# Tuning a nanobody against a nuclear transport factor 2 family protein

A single helical phenylalanine stood out in this site, which was otherwise built from strands and loops. The target was a nuclear transport factor 2 family protein from a Chloroflexota bacterium.

Target sequence: MQLSGDDRTAIQDLVSRYNMAHDTDDVDGWLDTFTEDATFITGRSRREGHAELREFFLHGGERLPNVRHITYNSVFEPIEGESERVMMHSDLLVFRADDPPVLVLTRRYHDTLRRDGGEWRFERREITAD

Starting nanobody: QVQLVESGGGLVRTGGSLRLSCAASGSGLRILVAKWYRQAPGLQREWIATIFPGDLIDYASSVEGRFTGSRENEETVYLYLNNLEPEDTAVYYCEVLDYYTLESYWGQGTQVTVSS

Predicted complex (target, then binder):
């Protein structure tokens, strides 16, 4: 079981697309980073599927003006016997793009990624506080 | 059953001051970001201030210099209304982003009435 360099690059692109879509209010682009059956967990809150995720995106207070989500320190954990899934853990920084920039929030991601039709998507994304 | 309670509204004369509070106590909710809005009769709800973590606060131009936000602790924020004018008459609402779930919650509102 190996995660290829092309897979790692595609997953980094996925992460960037997620953050850019969030930061530019692109709900369709954001949803496209998730599988249709995806699970999204924030603390005690759990959402399943694109309909619940859309509601969270559109009506959640996380939509802060002028922010930049930056994901870093991504570490992959292979899943035994799986070639189409991988676990990933990473750190998140959220900045207000003021002058000077202001750190607003830090979090950690705990993800399961699934590849369907050559495309990686979040199957499960859990956000935890430090 | 998350409950936000705005308080501190009332009747005040032009030039007067009030302190509004928004409290999330007893809910398990911790305030990451708080926003203040107001709505006058027949008008759309107007954003007036956002209180971020730390000392960062954004204000609408209509209230900048007269209103001051502050954070008391993880469960309570304030909005100080100074030099009030009849045009400031409205129901004032608090919206809170929860630290744990990243969900928004609204209070019921507190009435501010400014008389000439």
């Amino acid at each position: 079981m190996q995660l290829s360099g092309d897979d790692r690059t595609a997953i980094q692109d996925l992460v960037s697309r997620y953050n850019m879509a969030h930061d530019t209010d692109d709900v369709d682009g954001w949803l496209d980073t998730f599988t249709e059956d995806a699970t999204f967990i924030t603390g005690r809150s759990r959402r399943e599927g694109h309909a619940e995720l859309r509601e969270f995106f559109l009506h959640g207070g996380e939509r802060l003006p002028n922010v930049r989500h930056i994901t870093y320190n991504s570490v992959f954990e292979p899943i035994e016997g799986e070639s189409e899934r991988v676990m990933m853990h990473s750190d998140l920084l959220v900045f207000r793009a003021d002058d000077p920039p202001v750190l607003v929030l830090t979090r950690r991601y705990h993800d399961t990624l699934r590849r369907d039709g050559g495309e990686w998507r979040f199957e499960r994304r859990e956000i935890t506080a430090d | 059953q998350v409950q936000l309670v705005e308080s501190g509204g009332g009747l005040v004369r032009t030039g007067g001051s009030l302190r509004l509070s928004c409290a999330a106590s007893g809910s398990g909710l911790r305030i990451l970001v708080a926003k203040w809005y107001r709505q006058a009769p027949g008008l759309q709800r107007e954003w007036i201030a956002t209180i971020f973590p730390g000392d960062l606060i954004d204000y609408a131009s209509s209230v900048e210099g007269r209103f001051t936000g502050s954070r008391e602790n993880e469960e309570t924020v304030y909005l100080y209304l100074n030099n009030l004018e009849p045009e400031d008459t409205a129901v004032y609402y608090c919206e809170v982003l929860d630290y744990y779930t990243l969900e928004s919650y609204w209070g019921q509102g507190t009435q501010v009435t400014v008389s000439s």

Every structure and effect here came from comparing computed complexes, and nothing was measured. Mutations were made in the best nanobody so far, called the template, and numbering runs sequentially along each chain.

## Mutant 1

T to Y at position 101 and E to Q at position 103, placed in the template, left predicted binding about where it was. In CDR3, T101 had made a backbone hydrogen bond to target T42, and E103 a salt bridge to target R47. The mutant had no reliable pose to explain the tie, and the template stayed.

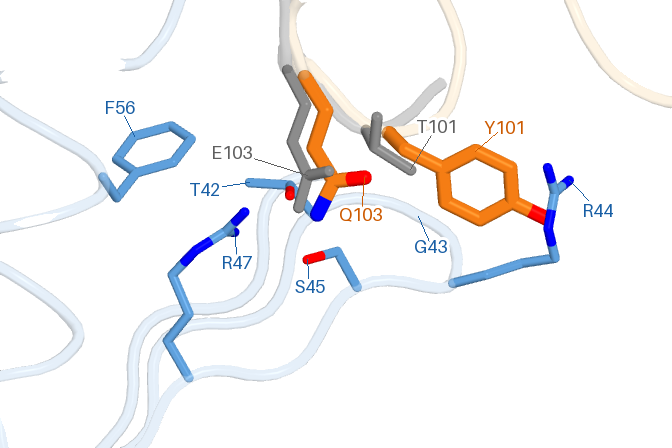
T to Y at position 101 and E to Q at position 103, overlaid on the earlier pose near target T42 and R47, with old side chains gray, new ones orange and target residues blue. In every panel, a dashed line is a polar contact in that particular model; the text follows the consensus of the predictions, so the two can differ.

## Mutant 2

Modeling suggested that L to Y at position 32, Y to I at position 100 and L to I at position 102 loosened binding. Binder L32 had rested against target L105, while the other two only grazed the surface. Tyrosine may have been too bulky there, but the pose was uncertain. None was kept.

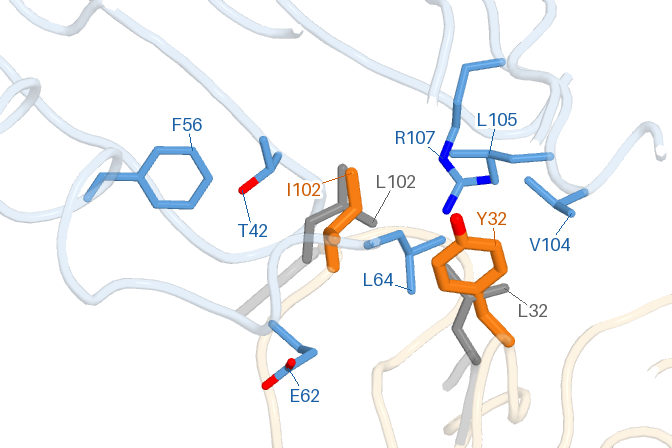
L to Y at position 32 and L to I at position 102, with target F56 and L105.

## Mutant 3

With F to W at position 52 and E to Q at position 95, the nanobody was predicted to bind more readily. The larger CDR2 ring kept target L64 and R96 and added P65, V67 and V104. Binder Q95 hydrogen-bonded to target E62, which the glutamate had probably repelled. Either could have helped, and both entered the template.

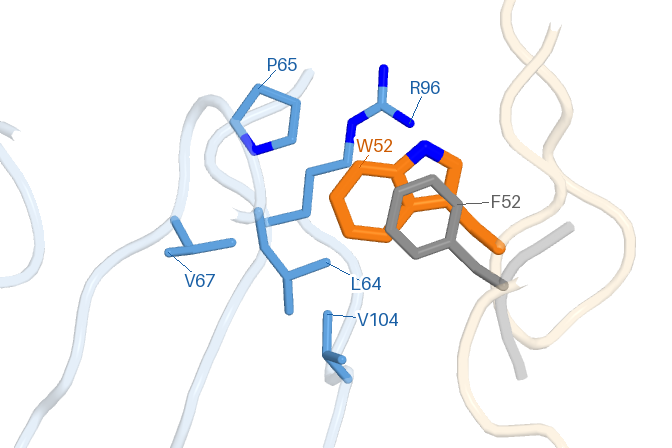
F to W at position 52, with target L64, P65, R96 and V104.

## Mutant 4

Placing Y to R at position 99 and E to G at position 103 in the template shifted predicted binding very unfavorably. No dependable pose emerged, and both were dropped. Binder Y99 had made a backbone hydrogen bond to target R107, so arginine plausibly brought like charges together, while glycine could not salt-bridge to target R47.

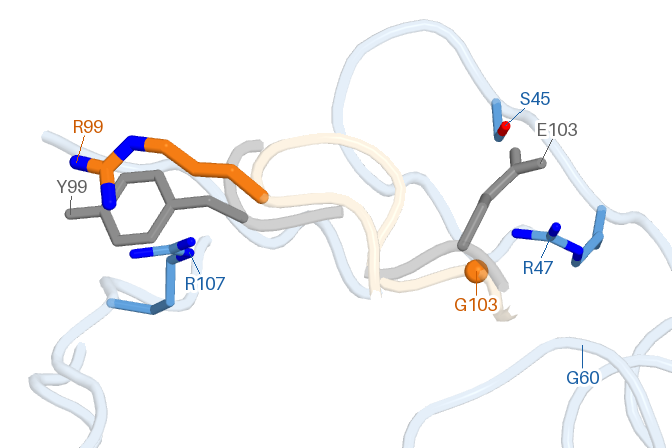
Y to R at position 99 and E to G at position 103, with target R47 and R107.

## Mutant 5

The model suggested that Q to E at position 95 and Y to K at position 99 greatly loosened binding. The pose was unresolved, but both risked repulsion: an acid beside target E62 and a base beside target R107. The template stood.

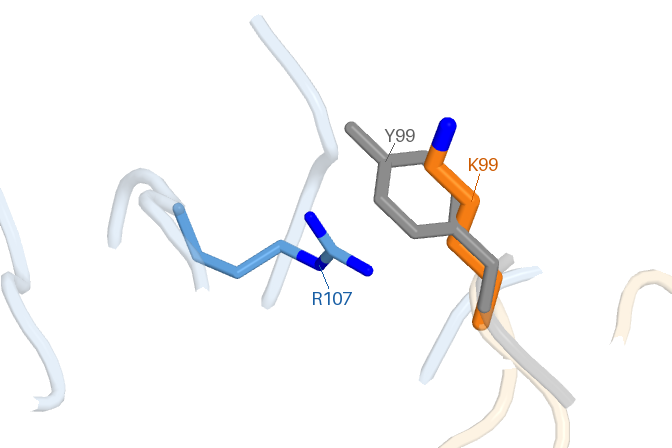
Y to K at position 99, with target R107.

## Mutant 6

Given L to I at position 56 and E to L at position 103, the nanobody was expected to bind about as before. Binder I56 added contact with target P100 and V102, while binder L103 traded target S45 and R47 for F56. Nonpolar packing may have offset the lost polar bonds. Neither was carried forward.

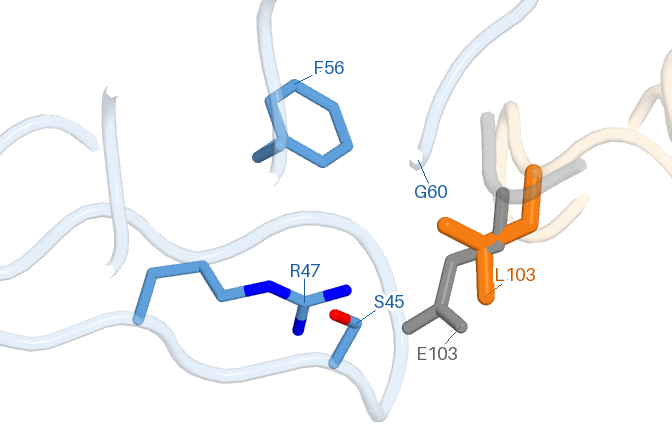
E to L at position 103, with target S45, R47 and F56.

## Mutant 7

W to Y at position 52 and L to Q at position 56 shifted the template's predicted binding favorably, and both were kept. The tyrosine retained only target R96, and the glutamine touched target V102 instead of R96. Elsewhere, binder Y37, T101 and E103 gained packing against target E62, S45 and F56, respectively, so the nanobody may have seated better overall.

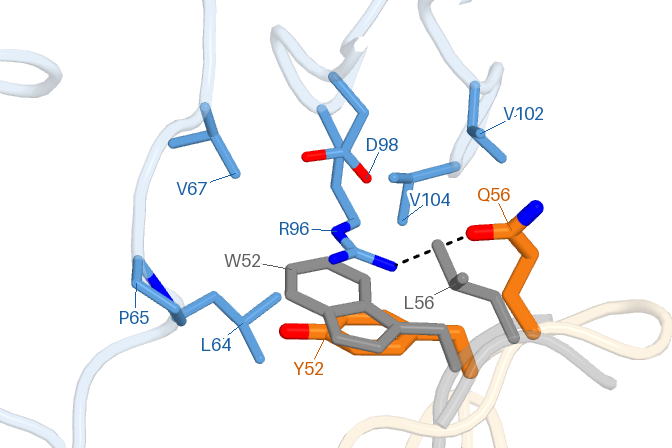
W to Y at position 52 and L to Q at position 56, with target R96 and V102.

## Mutant 8

The modeled complex suggested that R to S at position 30, Y to D at position 100 and T to S at position 101 tightened binding. Binder Y100 had only brushed the target, whereas D100 salt-bridged to target R44 and hydrogen-bonded to its backbone. Binder D98 paired with that arginine too. Position 30 made no lasting contact either way, and S101 kept the backbone bond to target T42. Charge pairing seemed the likeliest cause, though it was not isolated. All three joined the template.

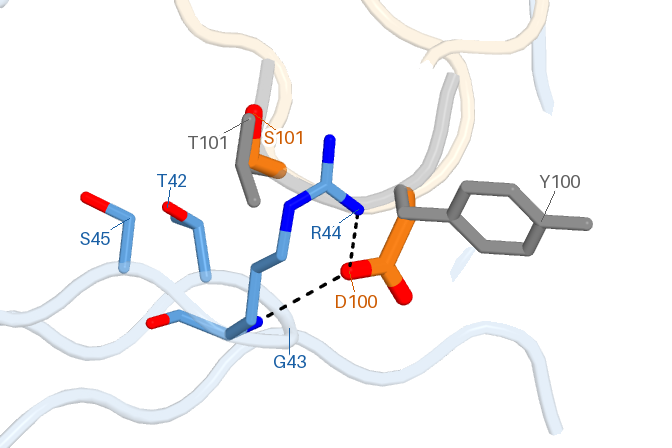
Y to D at position 100 and T to S at position 101, with target T42 and R44.

## Mutant 9

Carrying G to E at position 28 and S to I at position 101, the nanobody was predicted to bind far less readily. The original residues had made backbone hydrogen bonds to target R44 and T42, respectively. The replacements may have disturbed that close approach, but no trustworthy pose showed how. Both were discarded.

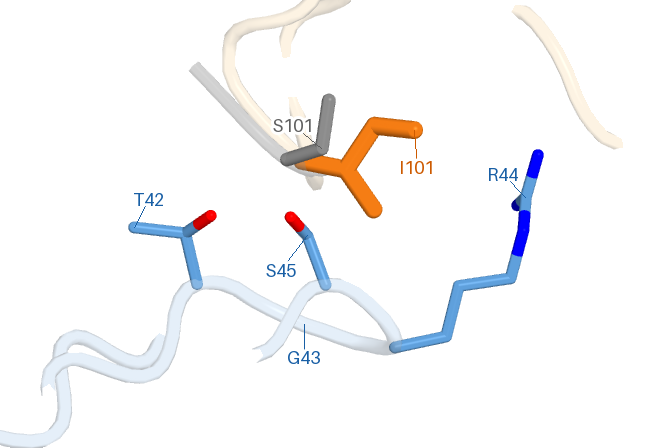
S to I at position 101, with target T42 and R44.

## Mutant 10

Q to L at position 56 and D to Y at position 100, put into the template, shifted predicted binding sharply for the worse. Binder L56 lost target V102, and Y100 gave up target R44. The pose moved, and binder R45 lost its salt bridge to target E62. This fitted an anchoring role for the aspartate, and neither reversion was kept.

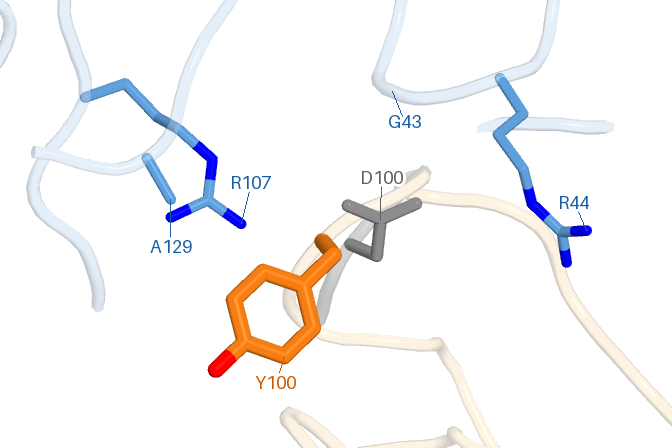
D to Y at position 100, with target R44, R107 and A129.

## Mutant 11

Modeling indicated that K to Y at position 35, Q to R at position 95 and Y to W at position 105 loosened binding. Binder K35 and Q95 had both hydrogen-bonded to the backbone of target E62. Y35 instead lay against target L64, R95 held only target H59, and W105 made no stable contact. Framework Y37 and R45 also let go of target E62, apparently outweighing gains elsewhere. The template remained.

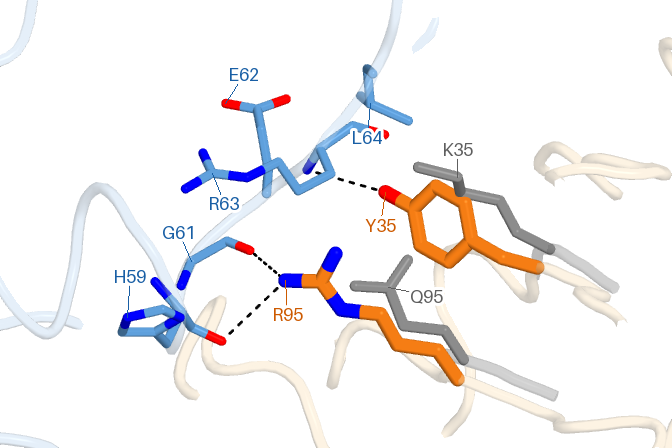
K to Y at position 35 and Q to R at position 95, with target H59, E62 and L64.

## Mutant 12

After Y to F at position 52 and D to G at position 55, the nanobody was expected to bind less readily. The ring kept target R96 but lost V104, while position 55 had no steady contact in either form. The missing hydroxyl or a floppier CDR2 could have been responsible, and neither mutation stayed.

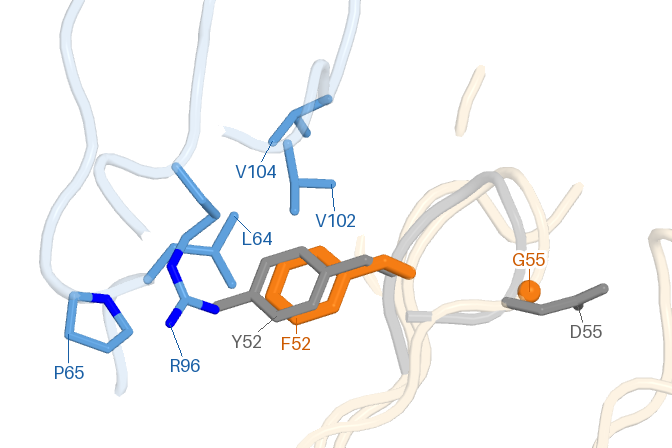
Y to F at position 52 and D to G at position 55, with target R96 and V104.

## Mutant 13

T to D at position 50, Y to W at position 99 and D to L at position 100 moved predicted binding very unfavorably and were rejected. Binder T50 had only skimmed target L64, and Y99 had leaned on target R107. The pose was unreliable, but leucine had no charge to offer target R44.

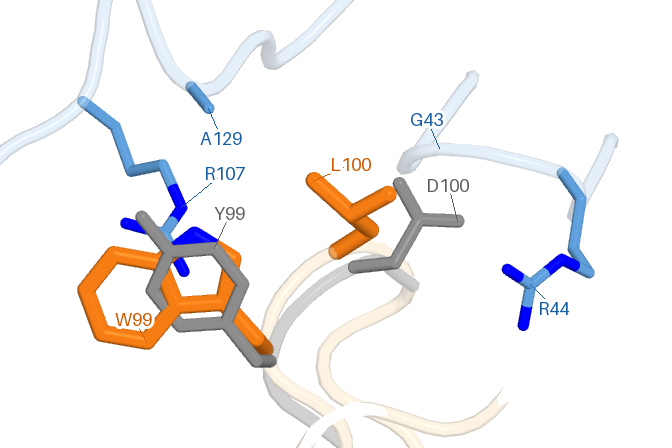
Y to W at position 99 and D to L at position 100, with target R44 and R107.

## Mutant 14

The modeled complex suggested that Y to W at position 52 and S to Q at position 104 loosened binding, so the template held. Tryptophan regained its broad footprint, but binder Q104 lacked serine's hydrogen bond to target H59, and binder Q95 lost its bonds to the backbone of target H59 and E62. Extra packing seemingly could not compensate.

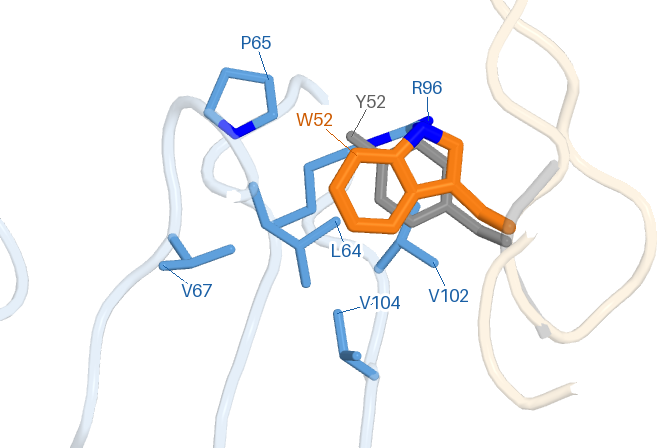
Y to W at position 52, with target L64, P65, V67 and R96.

## Mutant 15

With L to R at position 32 and P to R at position 53, the nanobody was predicted to bind much less readily. Binder L32 and P53 had covered target L105 and V104. No convincing pose remained, probably because this hydrophobic strand suited charges poorly. Both were dropped.

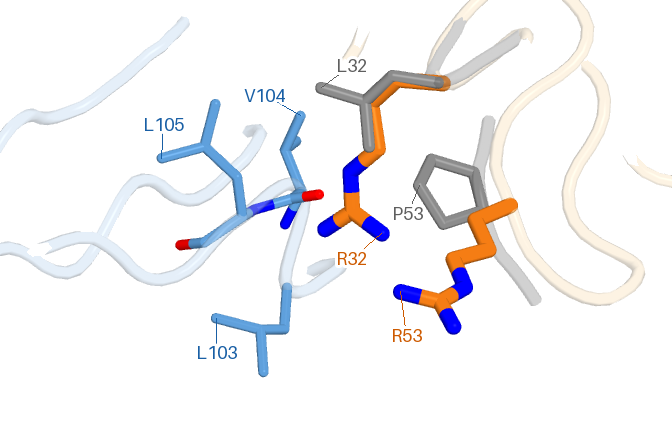
L to R at position 32 and P to R at position 53, overlaid on the earlier pose near target V104 and L105.

## Mutant 16

K to R at position 35 and E to H at position 103, placed in the template, weakened predicted binding greatly. Binder K35 had bonded to the backbone of target E62 and R63, and E103 to target S45 and R47. With the pose unsettled, the cause was unclear, especially since earlier mutants had tolerated losing that glutamate. Neither was kept.

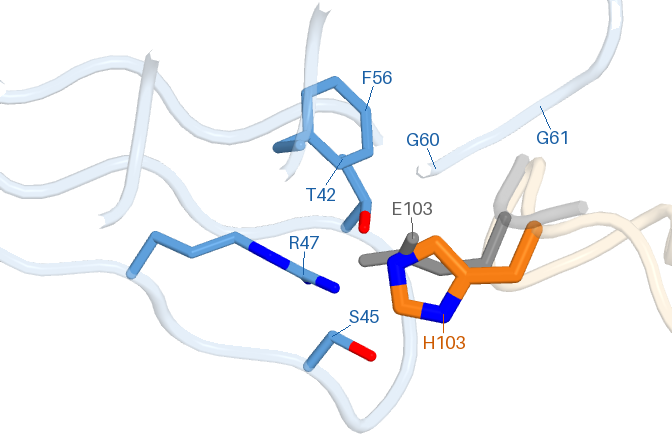
E to H at position 103, with target S45, R47 and F56.

## Mutant 17

The model suggested that Y to V at position 52 and Y to S at position 99 loosened binding. Valine swapped target V104 for L64. Serine kept the backbone bond to target R107 and added another hydrogen bond, but lost the ring's packing. The smaller side chains may have covered too little surface, and the template was unchanged.

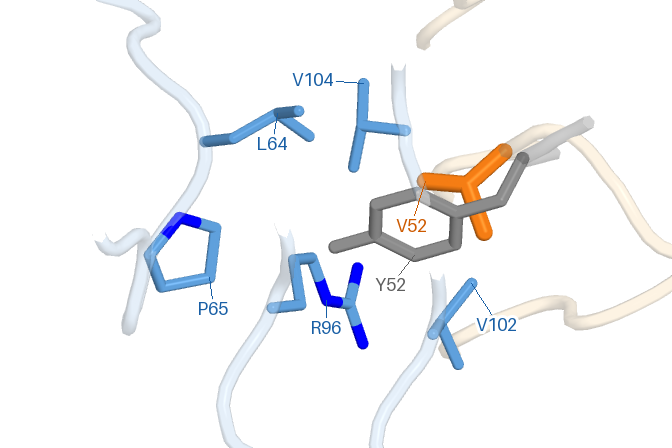
Y to V at position 52, with target L64, R96 and V104.

## The resulting design

Mutant 8 was the best overall, with far better predicted binding than the start and a moderately confident interface. It differed from the start by S30, Y52, Q56, Q95, D100 and S101.

Final sequence: QVQLVESGGGLVRTGGSLRLSCAASGSGLSILVAKWYRQAPGLQREWIATIYPGDQIDYASSVEGRFTGSRENEETVYLYLNNLEPEDTAVYYCQVLDYDSLESYWGQGTQVTVSS

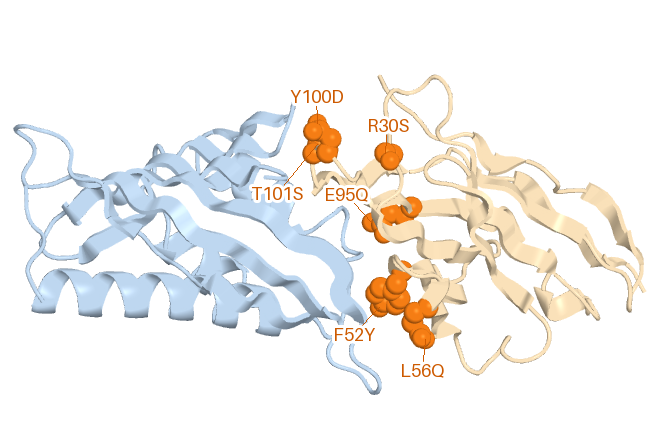
The final complex, with the target pale blue, the binder pale orange and changed side chains as orange spheres.

## What this target wanted

Mutations always came in groups, so individual preferences were inferred. The predictions favored acids facing the target's arginines: binder D98 and D100 at R44, D58 at R96 and, less strictly, E103 at R47. Around target H59 and E62, they favored hydrogen-bond donors, supplied by binder K35, Y37, R45, Q95 and S104.

They also favored nonpolar binder L32 and P53 over target L105 and V104, tyrosines at binder positions 52 and 99, and small residues at 28 and 101. Combinations to avoid put positive charge at binder positions 32, 53 or 99, an acid at 95, or a hydrophobic side chain at 100.